# Designing a minibinder for a mixed nonpolar and acidic surface

The chemical problem at this site was to cover two kinds of surface with one small protein. Helices presented alanine, valine and proline, which suit nonpolar packing, while neighbouring loops carried tyrosines and acidic side chains, which are costly to bury without polar partners. The target was a gamma-glutamylcyclotransferase AIG2-like domain-containing protein from Mucilaginibacter, and the binder had 80 residues.

Target sequence: MEYLFVYGTLLKHFNHKARQPVEEHLQFISNATVKGALYDLGNYPGYVEKEPGEVKGEIYLISEIDKVFEVLDVYEGLFNDDPEYIRNKIAVQLPGGEEIESWIYTFRQQLRPEHKRIIDGDYIAYVNKG

Starting design: QREFESENFRGLLLRFQVLRREGGKPRRYTLMVFVEFDNDGEVLSEVIFLPPNFKKDDLSEEDLEEIRRKVDEAIEEWQR

A model of the two together, with the target as the first chain:
Amino acid sequence: MEYLFVYGTLLKHFNHKARQPVEEHLQFISNATVKGALYDLGNYPGYVEKEPGEVKGEIYLISEIDKVFEVLDVYEGLFNDDPEYIRNKIAVQLPGGEEIESWIYTFRQQLRPEHKRIIDGDYIAYVNKG
Amino acid sequence: QREFESENFRGLLLRFQVLRREGGKPRRYTLMVFVEFDNDGEVLSEVIFLPPNFKKDDLSEEDLEEIRRKVDEAIEEWQR
């Protein structure tokens, strides 16, 4: 079983077109959280693992993992020169208190002064407040 | 390039590598074009997926012309 945790532009709420080629291979499981921090990187957020905090998101069951990541890895820029994200595994907390291992896109460049922390770890709420 | 098919949609996924000048050096970016077809085989949509921190204006006229040409060729081949 392979899972994907999303916290930004790939959240269902935004209905980003990058989901369109892979939507049939992503089964929504639950809202969930991960430990760490969330930053505003300009027009999209980045997750930073080794900071205190909590990031809210959605966890999906993946079928056809190679197809899903062929699309999403390109969308997230992993094959660019000097990529901003890596894809790694992390523990995700489910509403019942269980943890599962999930894939996540983690920001891996140096944070800059213009990168503002999203204090509540909630990108939907952040975008809605402006 | 790759083809995607689902119960209600058929599509083509095309990858392109393009260059953007950053501080006097070119950097390579990979972008993707997804073409959807309706059930009659007509183009329903074309979407360019740009990587983070990359704008459509960063594409040169030559890049756009090459992308258009390659996409058109792929569509024609798919519709044969």

All structures and binding effects here were computed, and experiments might show something different. Each step mutated the baseline, meaning the best design up to that point, and was compared with it.

## 1. R27->K

Binder R27, on the second strand, only brushed target D81 and D82. After R27->K, the binder was predicted to hold the target about as tightly as the baseline did. The lysine formed a salt bridge with D82, and binder R15 settled against target V74. An exposed ion pair may repay little more than the cost of displacing water, which could explain the tie. The baseline stayed.

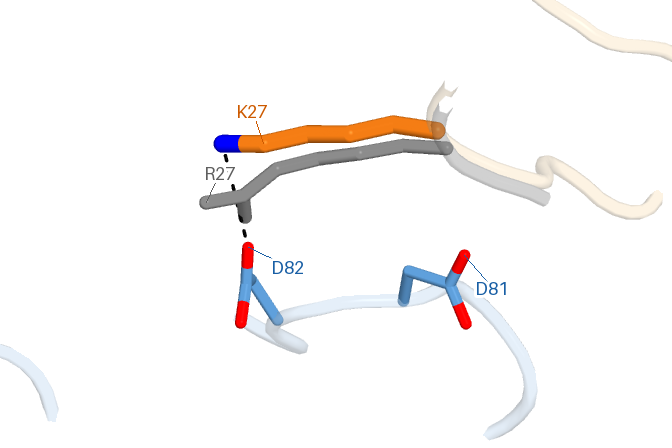
R27->K beside target D81 and D82, with the old side chain in gray, the new one in orange and target residues in blue. Only one of the repeated predictions is pictured each time, with dashes for its possible hydrogen bonds; the text follows the consensus of the predictions, so the two can differ.

## 2. R27->F + R28->Q + E36->K

Binder R27 grazed the same aspartates, R28 held target D81 through backbone hydrogen bonds and a salt bridge, and E36 had no steady contact. Of the two designs, the better predicted binder was the baseline. The variant had no reliable placement on the target. Removing both positive charges beside an acidic loop was a plausible cause, but the mutations could not be judged separately.

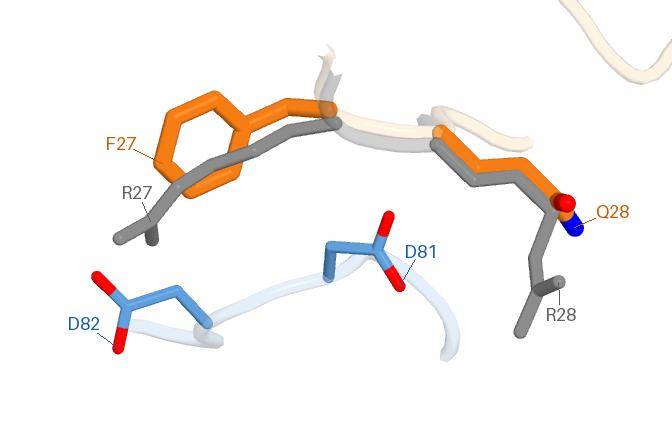
R27->F and R28->Q near target D81 and D82.

## 3. S6->H + Y29->H + N53->D

Binder S6 lay at the edge of target E24, Y29 packed on target N80, and N53 made a hydrogen bond involving the backbone with target Y44. After these mutations, the predicted affinity was lower, and the binding mode was uncertain. The aspartate may have been unwelcome in an already acidic region, though either histidine could also have contributed. None was kept.

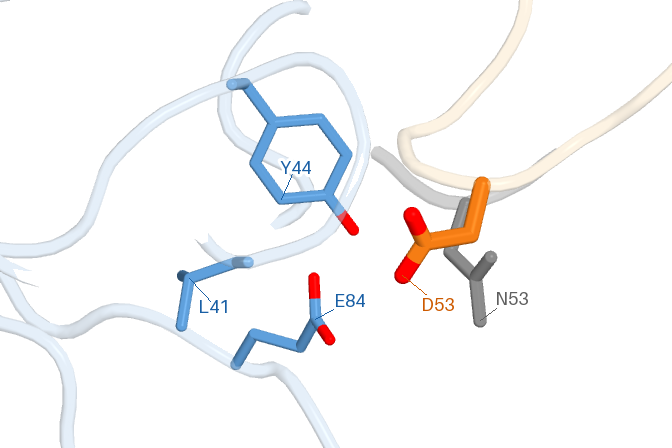
N53->D, with the variant overlaid on the earlier design's pose, near target L41, Y44 and E84.

## 4. R15->E

Binder R15, on the first strand, made only slight contact with target V74. After R15->E, the binder was expected to hold on more loosely than the baseline, and it could not be positioned with confidence. So light a contact did not explain the loss. The reversed charge may have been repelled by nearby target E70, and the arginine was retained.

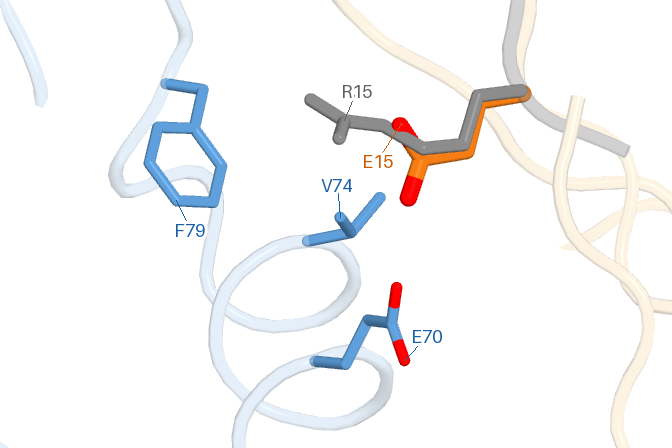
R15->E near target E70, V74 and F79.

## 5. R28->K

Binder R28 engaged target D81 with both backbone hydrogen bonds and a salt bridge. Between the baseline and the R28->K variant, neither was the better predicted binder. Lysine preserved the hydrogen bonds and gave up the salt bridge. This suggested that the ion pair was dispensable, at least while the backbone pairing and a positive charge remained. The baseline was unchanged.

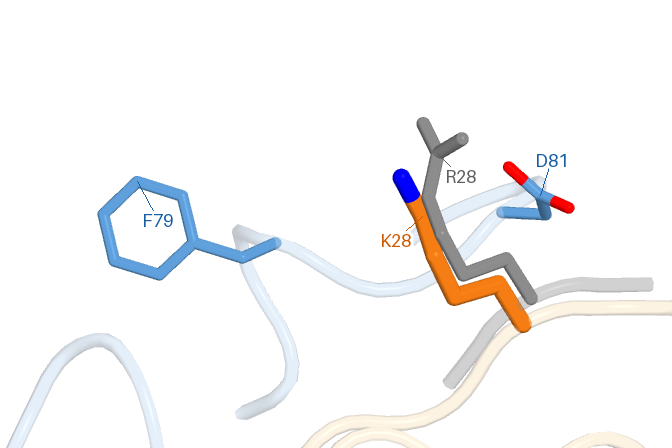
R28->K beside target F79 and D81.

## 6. M32->F

Binder M32, on the second strand, packed on V71 and V74 of a target helix. After M32->F, the computed affinity was lower, with no dependable pose. Phenylalanine is also nonpolar, but its broad, rigid ring may have been unable to follow the valines as a flexible methionine could. It was discarded.

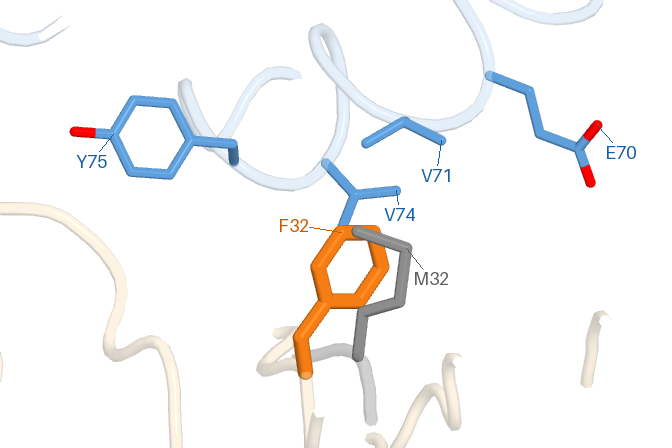
M32->F near target E70, V71, V74 and Y75.

## 7. M32->T

The same binder methionine, lying across target V71 and V74, was replaced with a smaller residue. After M32->T, the modelled hold on the target was looser than the baseline's, and the placement was again unclear. Threonine suits a strand, but is short and partly polar. With both a larger and a smaller residue faring worse, the position seemed to need nonpolar reach and an adaptable shape. Methionine stayed.

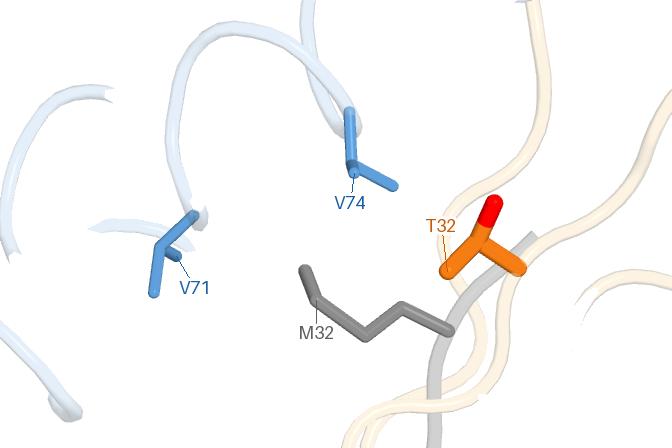
M32->T near target V71 and V74.

## 8. P51->Y + N53->D

In the loop after the binder's third strand, P51 packed on target N80 and N53 hydrogen-bonded to target Y44. The comparison favoured the baseline as the better predicted binder, and the variant found no well-defined pose. Losing proline may have loosened the loop, or the added acid may have been repelled by target E76 and E84. N53->D had now appeared in two weaker designs, but never alone.

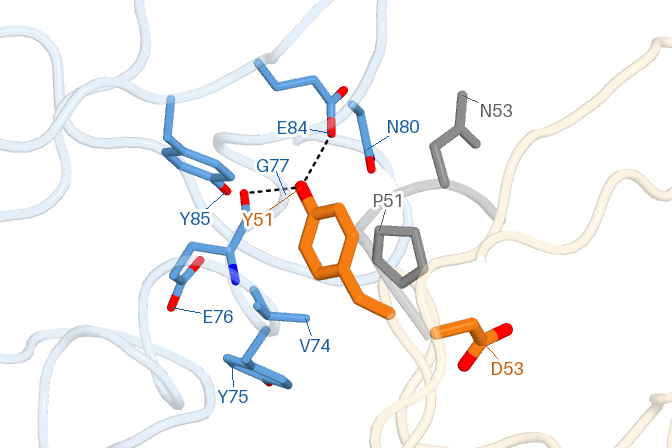
P51->Y and N53->D near target Y75, E76, N80 and E84.

## 9. F9->W + P52->K

Binder F9, in an early loop, had no steady target contact, while P52 packed on target Y44, E76 and Y85. After F9->W + P52->K, the predicted affinity was much higher, and this variant became the baseline.

W9 packed on target P21, V22, K67 and V71, spanning both sides of the nonpolar patch. K52 kept the proline's contacts, added packing and a backbone-to-backbone hydrogen bond with target Y75, and formed a salt bridge with target E76. Binder N8 also reached target K67, and N53 gained packing on Y44 and a hydrogen bond to N80.

Both mutations made chemical sense. Tryptophan offers a wider ring system, while lysine has a hydrocarbon stem to lay against tyrosines, a charged tip, and the backbone NH that proline lacks. Their shares of the gain could not be separated.

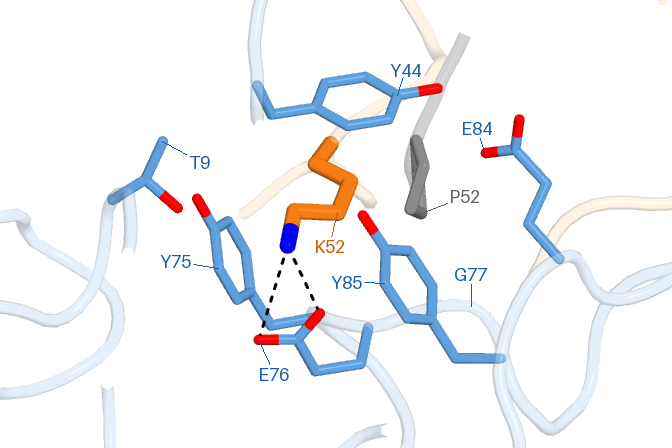
P52->K among target Y44, Y75, E76 and Y85.

## 10. R15->P + M32->L + P51->E

Binder R15 lightly touched target V74 and F79, M32 packed on V71 and V74, and P51 rested on N80. After these mutations, the binder was predicted to hold on far more loosely than the baseline, with no trustworthy pose. Proline could have disrupted the first strand, branched leucine could have fitted the valines poorly, and glutamate brought another acid toward an acidic loop. No single cause was established, and all were dropped.

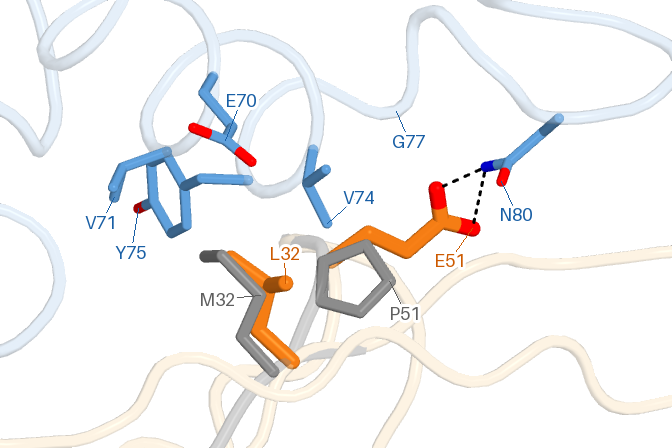
P51->E and M32->L near target V71, V74 and N80.

## 11. F49->I

Binder F49, on the third strand, packed on target K17, A18 and P21. Of the two designs, the F49->I variant was by far the better predicted binder, and it became the baseline.

Isoleucine kept A18 and P21, left K17 and reached Y75. Elsewhere, binder R2 packed on and paired with target E70, and W9 touched E24. Packing was lost between binder N8 and target K67, W9 and V71, and T30 and V74. The gain belonged to this one mutation, but probably reflected fit more than added contact: a compact, β-branched residue suits a strand and may have let the sheet sit more comfortably against the helices.

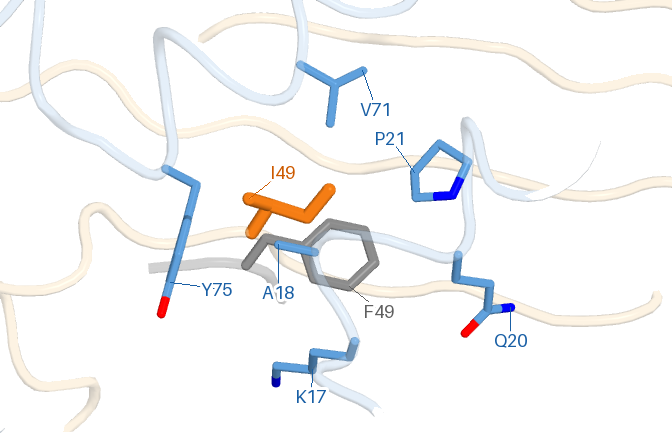
F49->I near target K17, A18, P21 and Y75.

## 12. E36->A + K52->I

Binder E36 had no steady contact, whereas K52 packed among the target tyrosines, hydrogen-bonded to the Y75 backbone and paired with target E76. After these mutations, the expected affinity was lower. I52 retained the hydrogen bond and most of the packing but lost Y85 and the salt bridge, and binder W9 left target E24. Since A36 still made no steady contact, the loss of lysine's reach and charge was the likelier cause, though it was not isolated. The baseline stood.

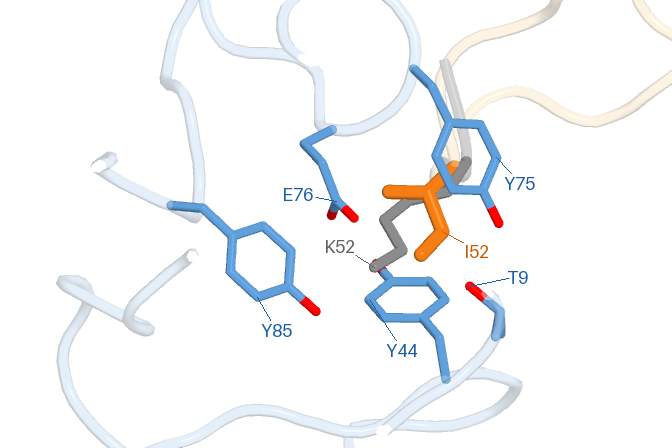
K52->I among target Y44, Y75, E76 and Y85.

## 13. F4->W + R27->Q + K52->A

Binder F4 packed on target K67, R27 now paired with D82, and K52 sat between the tyrosines and target E76. After these mutations, the modelled grip was looser than the baseline's. W4 added contact with V71, but Q27 only skimmed the aspartates. A52 kept Y44, Y75 and the backbone hydrogen bond while losing E76 and Y85. Binder W9 and P51 also lost their packing on target E24 and N80, respectively. The result again hinted that the side chain at 52 mattered beyond its backbone bond, although other changes came with it. The variant was set aside.

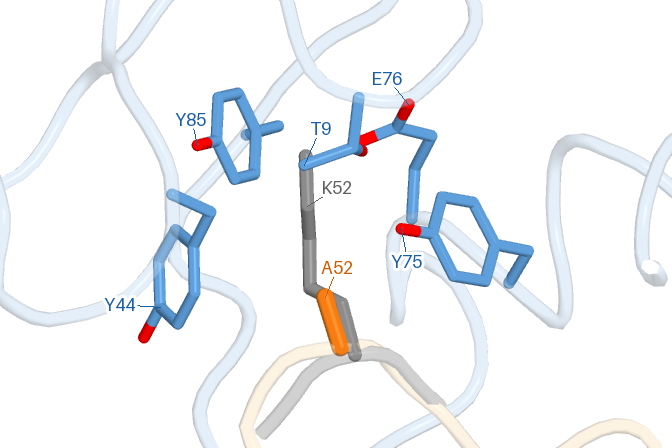
K52->A near target Y44, Y75, E76 and Y85.

## 14. L13->I + R27->N + F34->Y

Binder L13 packed on target E70 and V71, R27 paired with D82, and F34 lay on P21. Neither the baseline nor the variant emerged as the better predicted binder. I13 barely reached E70, N27 lost the salt bridge, and Y34 stayed on P21, while binder W9 shifted from target E24 to K67. Unless the effects cancelled, positions 13 and 27 had some latitude and 34 accepted another aromatic ring. The baseline was retained.

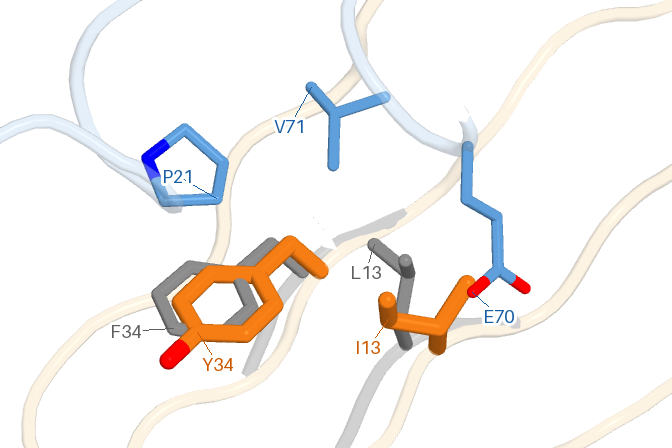
L13->I and F34->Y near target P21, E70 and V71.

## 15. F34->W + K56->L + E76->A

Binder F34 packed on target P21, while K56, in a loop, and the binder's own E76, in its helix, had no steady target contact. After these mutations, the predicted affinity was higher, and the variant became the baseline.

W34 still lay on P21, and L56 and A76 remained off the interface. Binder W9 gained target V22 and K67 but left E24, and N8 made a hydrogen bond involving the backbone with K67. Binder R2 and R15 lost contact with target E70 and F79, respectively. The larger ring may have covered the proline better, but the other mutations could have acted through the binder's fold, so none could take the credit.

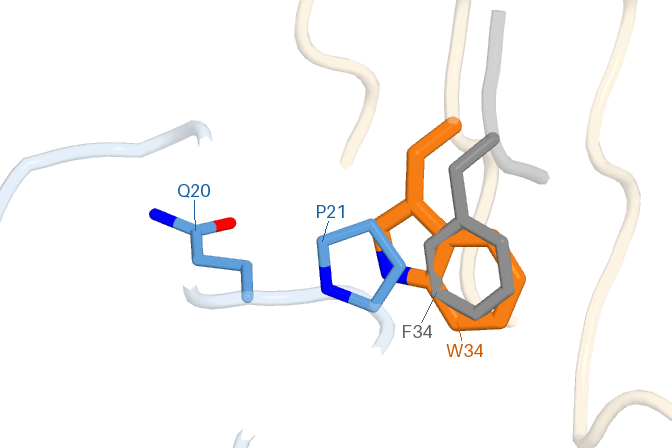
F34->W beside target Q20 and P21.

## 16. R2->T

Binder R2, near the N-terminus, no longer had a steady target contact. After R2->T, the binder was expected to hold on about as tightly as the baseline. Threonine made no steady contact either, suggesting that the intermittent salt bridge to target E70 had contributed little. The baseline stayed.

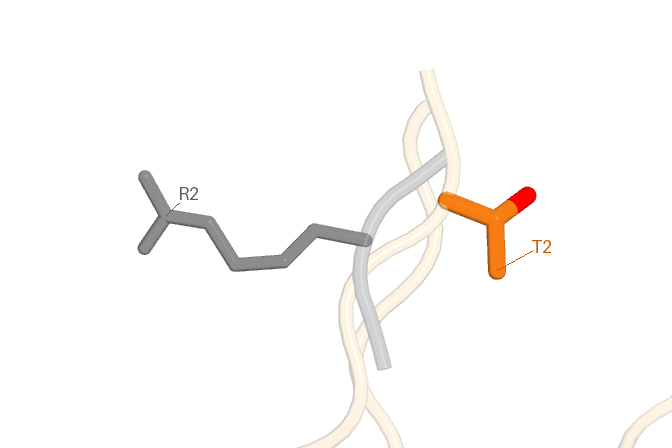
R2->T, with no target residue close enough to be drawn.

## What the predictions favoured

The best design came from step 15 and carried F9->W + F34->W + F49->I + P52->K + K56->L + E76->A. It was predicted to bind far better than the start, with a confidently modelled interface.

Final design: QREFESENWRGLLLRFQVLRREGGKPRRYTLMVWVEFDNDGEVLSEVIILPKNFKLDDLSEEDLEEIRRKVDEAIAEWQR

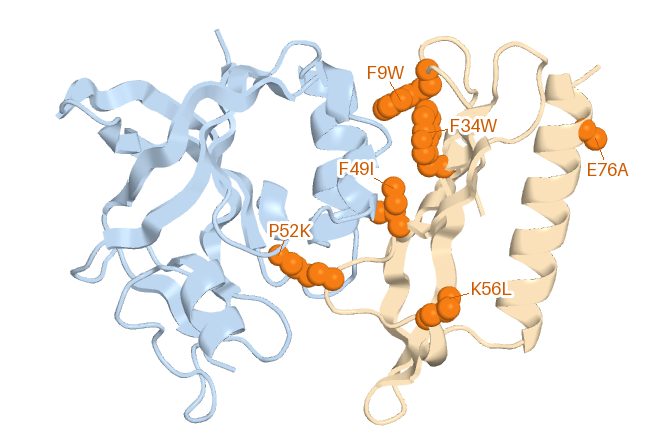
The final complex, with the target in pale blue, the binder in pale orange and the side chains that differ from the start as orange spheres.

On the target helices, the predictions favoured nonpolar residues of well-matched shape. Binder W9 spanned target P21, V22, K67 and V71, an aromatic at 34 covered P21, and flexible M32 lay over V71 and V74. Compact I49, against A18 and P21, was the only improvement traced to a single mutation.

Around the target loops, they favoured backbone hydrogen bonds and a long, positive side chain at binder position 52, where lysine packed on target Y44, Y75 and Y85 and paired with E76. Binder R28 and T30 hydrogen-bonded to target D81 and N80, supported by packing from Y29 and P51. Salt bridges from binder positions 2, 27 and 28 appeared individually less important.

The clearest things to avoid were phenylalanine or threonine at binder position 32 and glutamate at 15. On weaker evidence from combined mutations, the predictions also disfavoured acids at 51 or 53, short nonpolar residues at 52, and removing the positive charges at 27 and 28 together.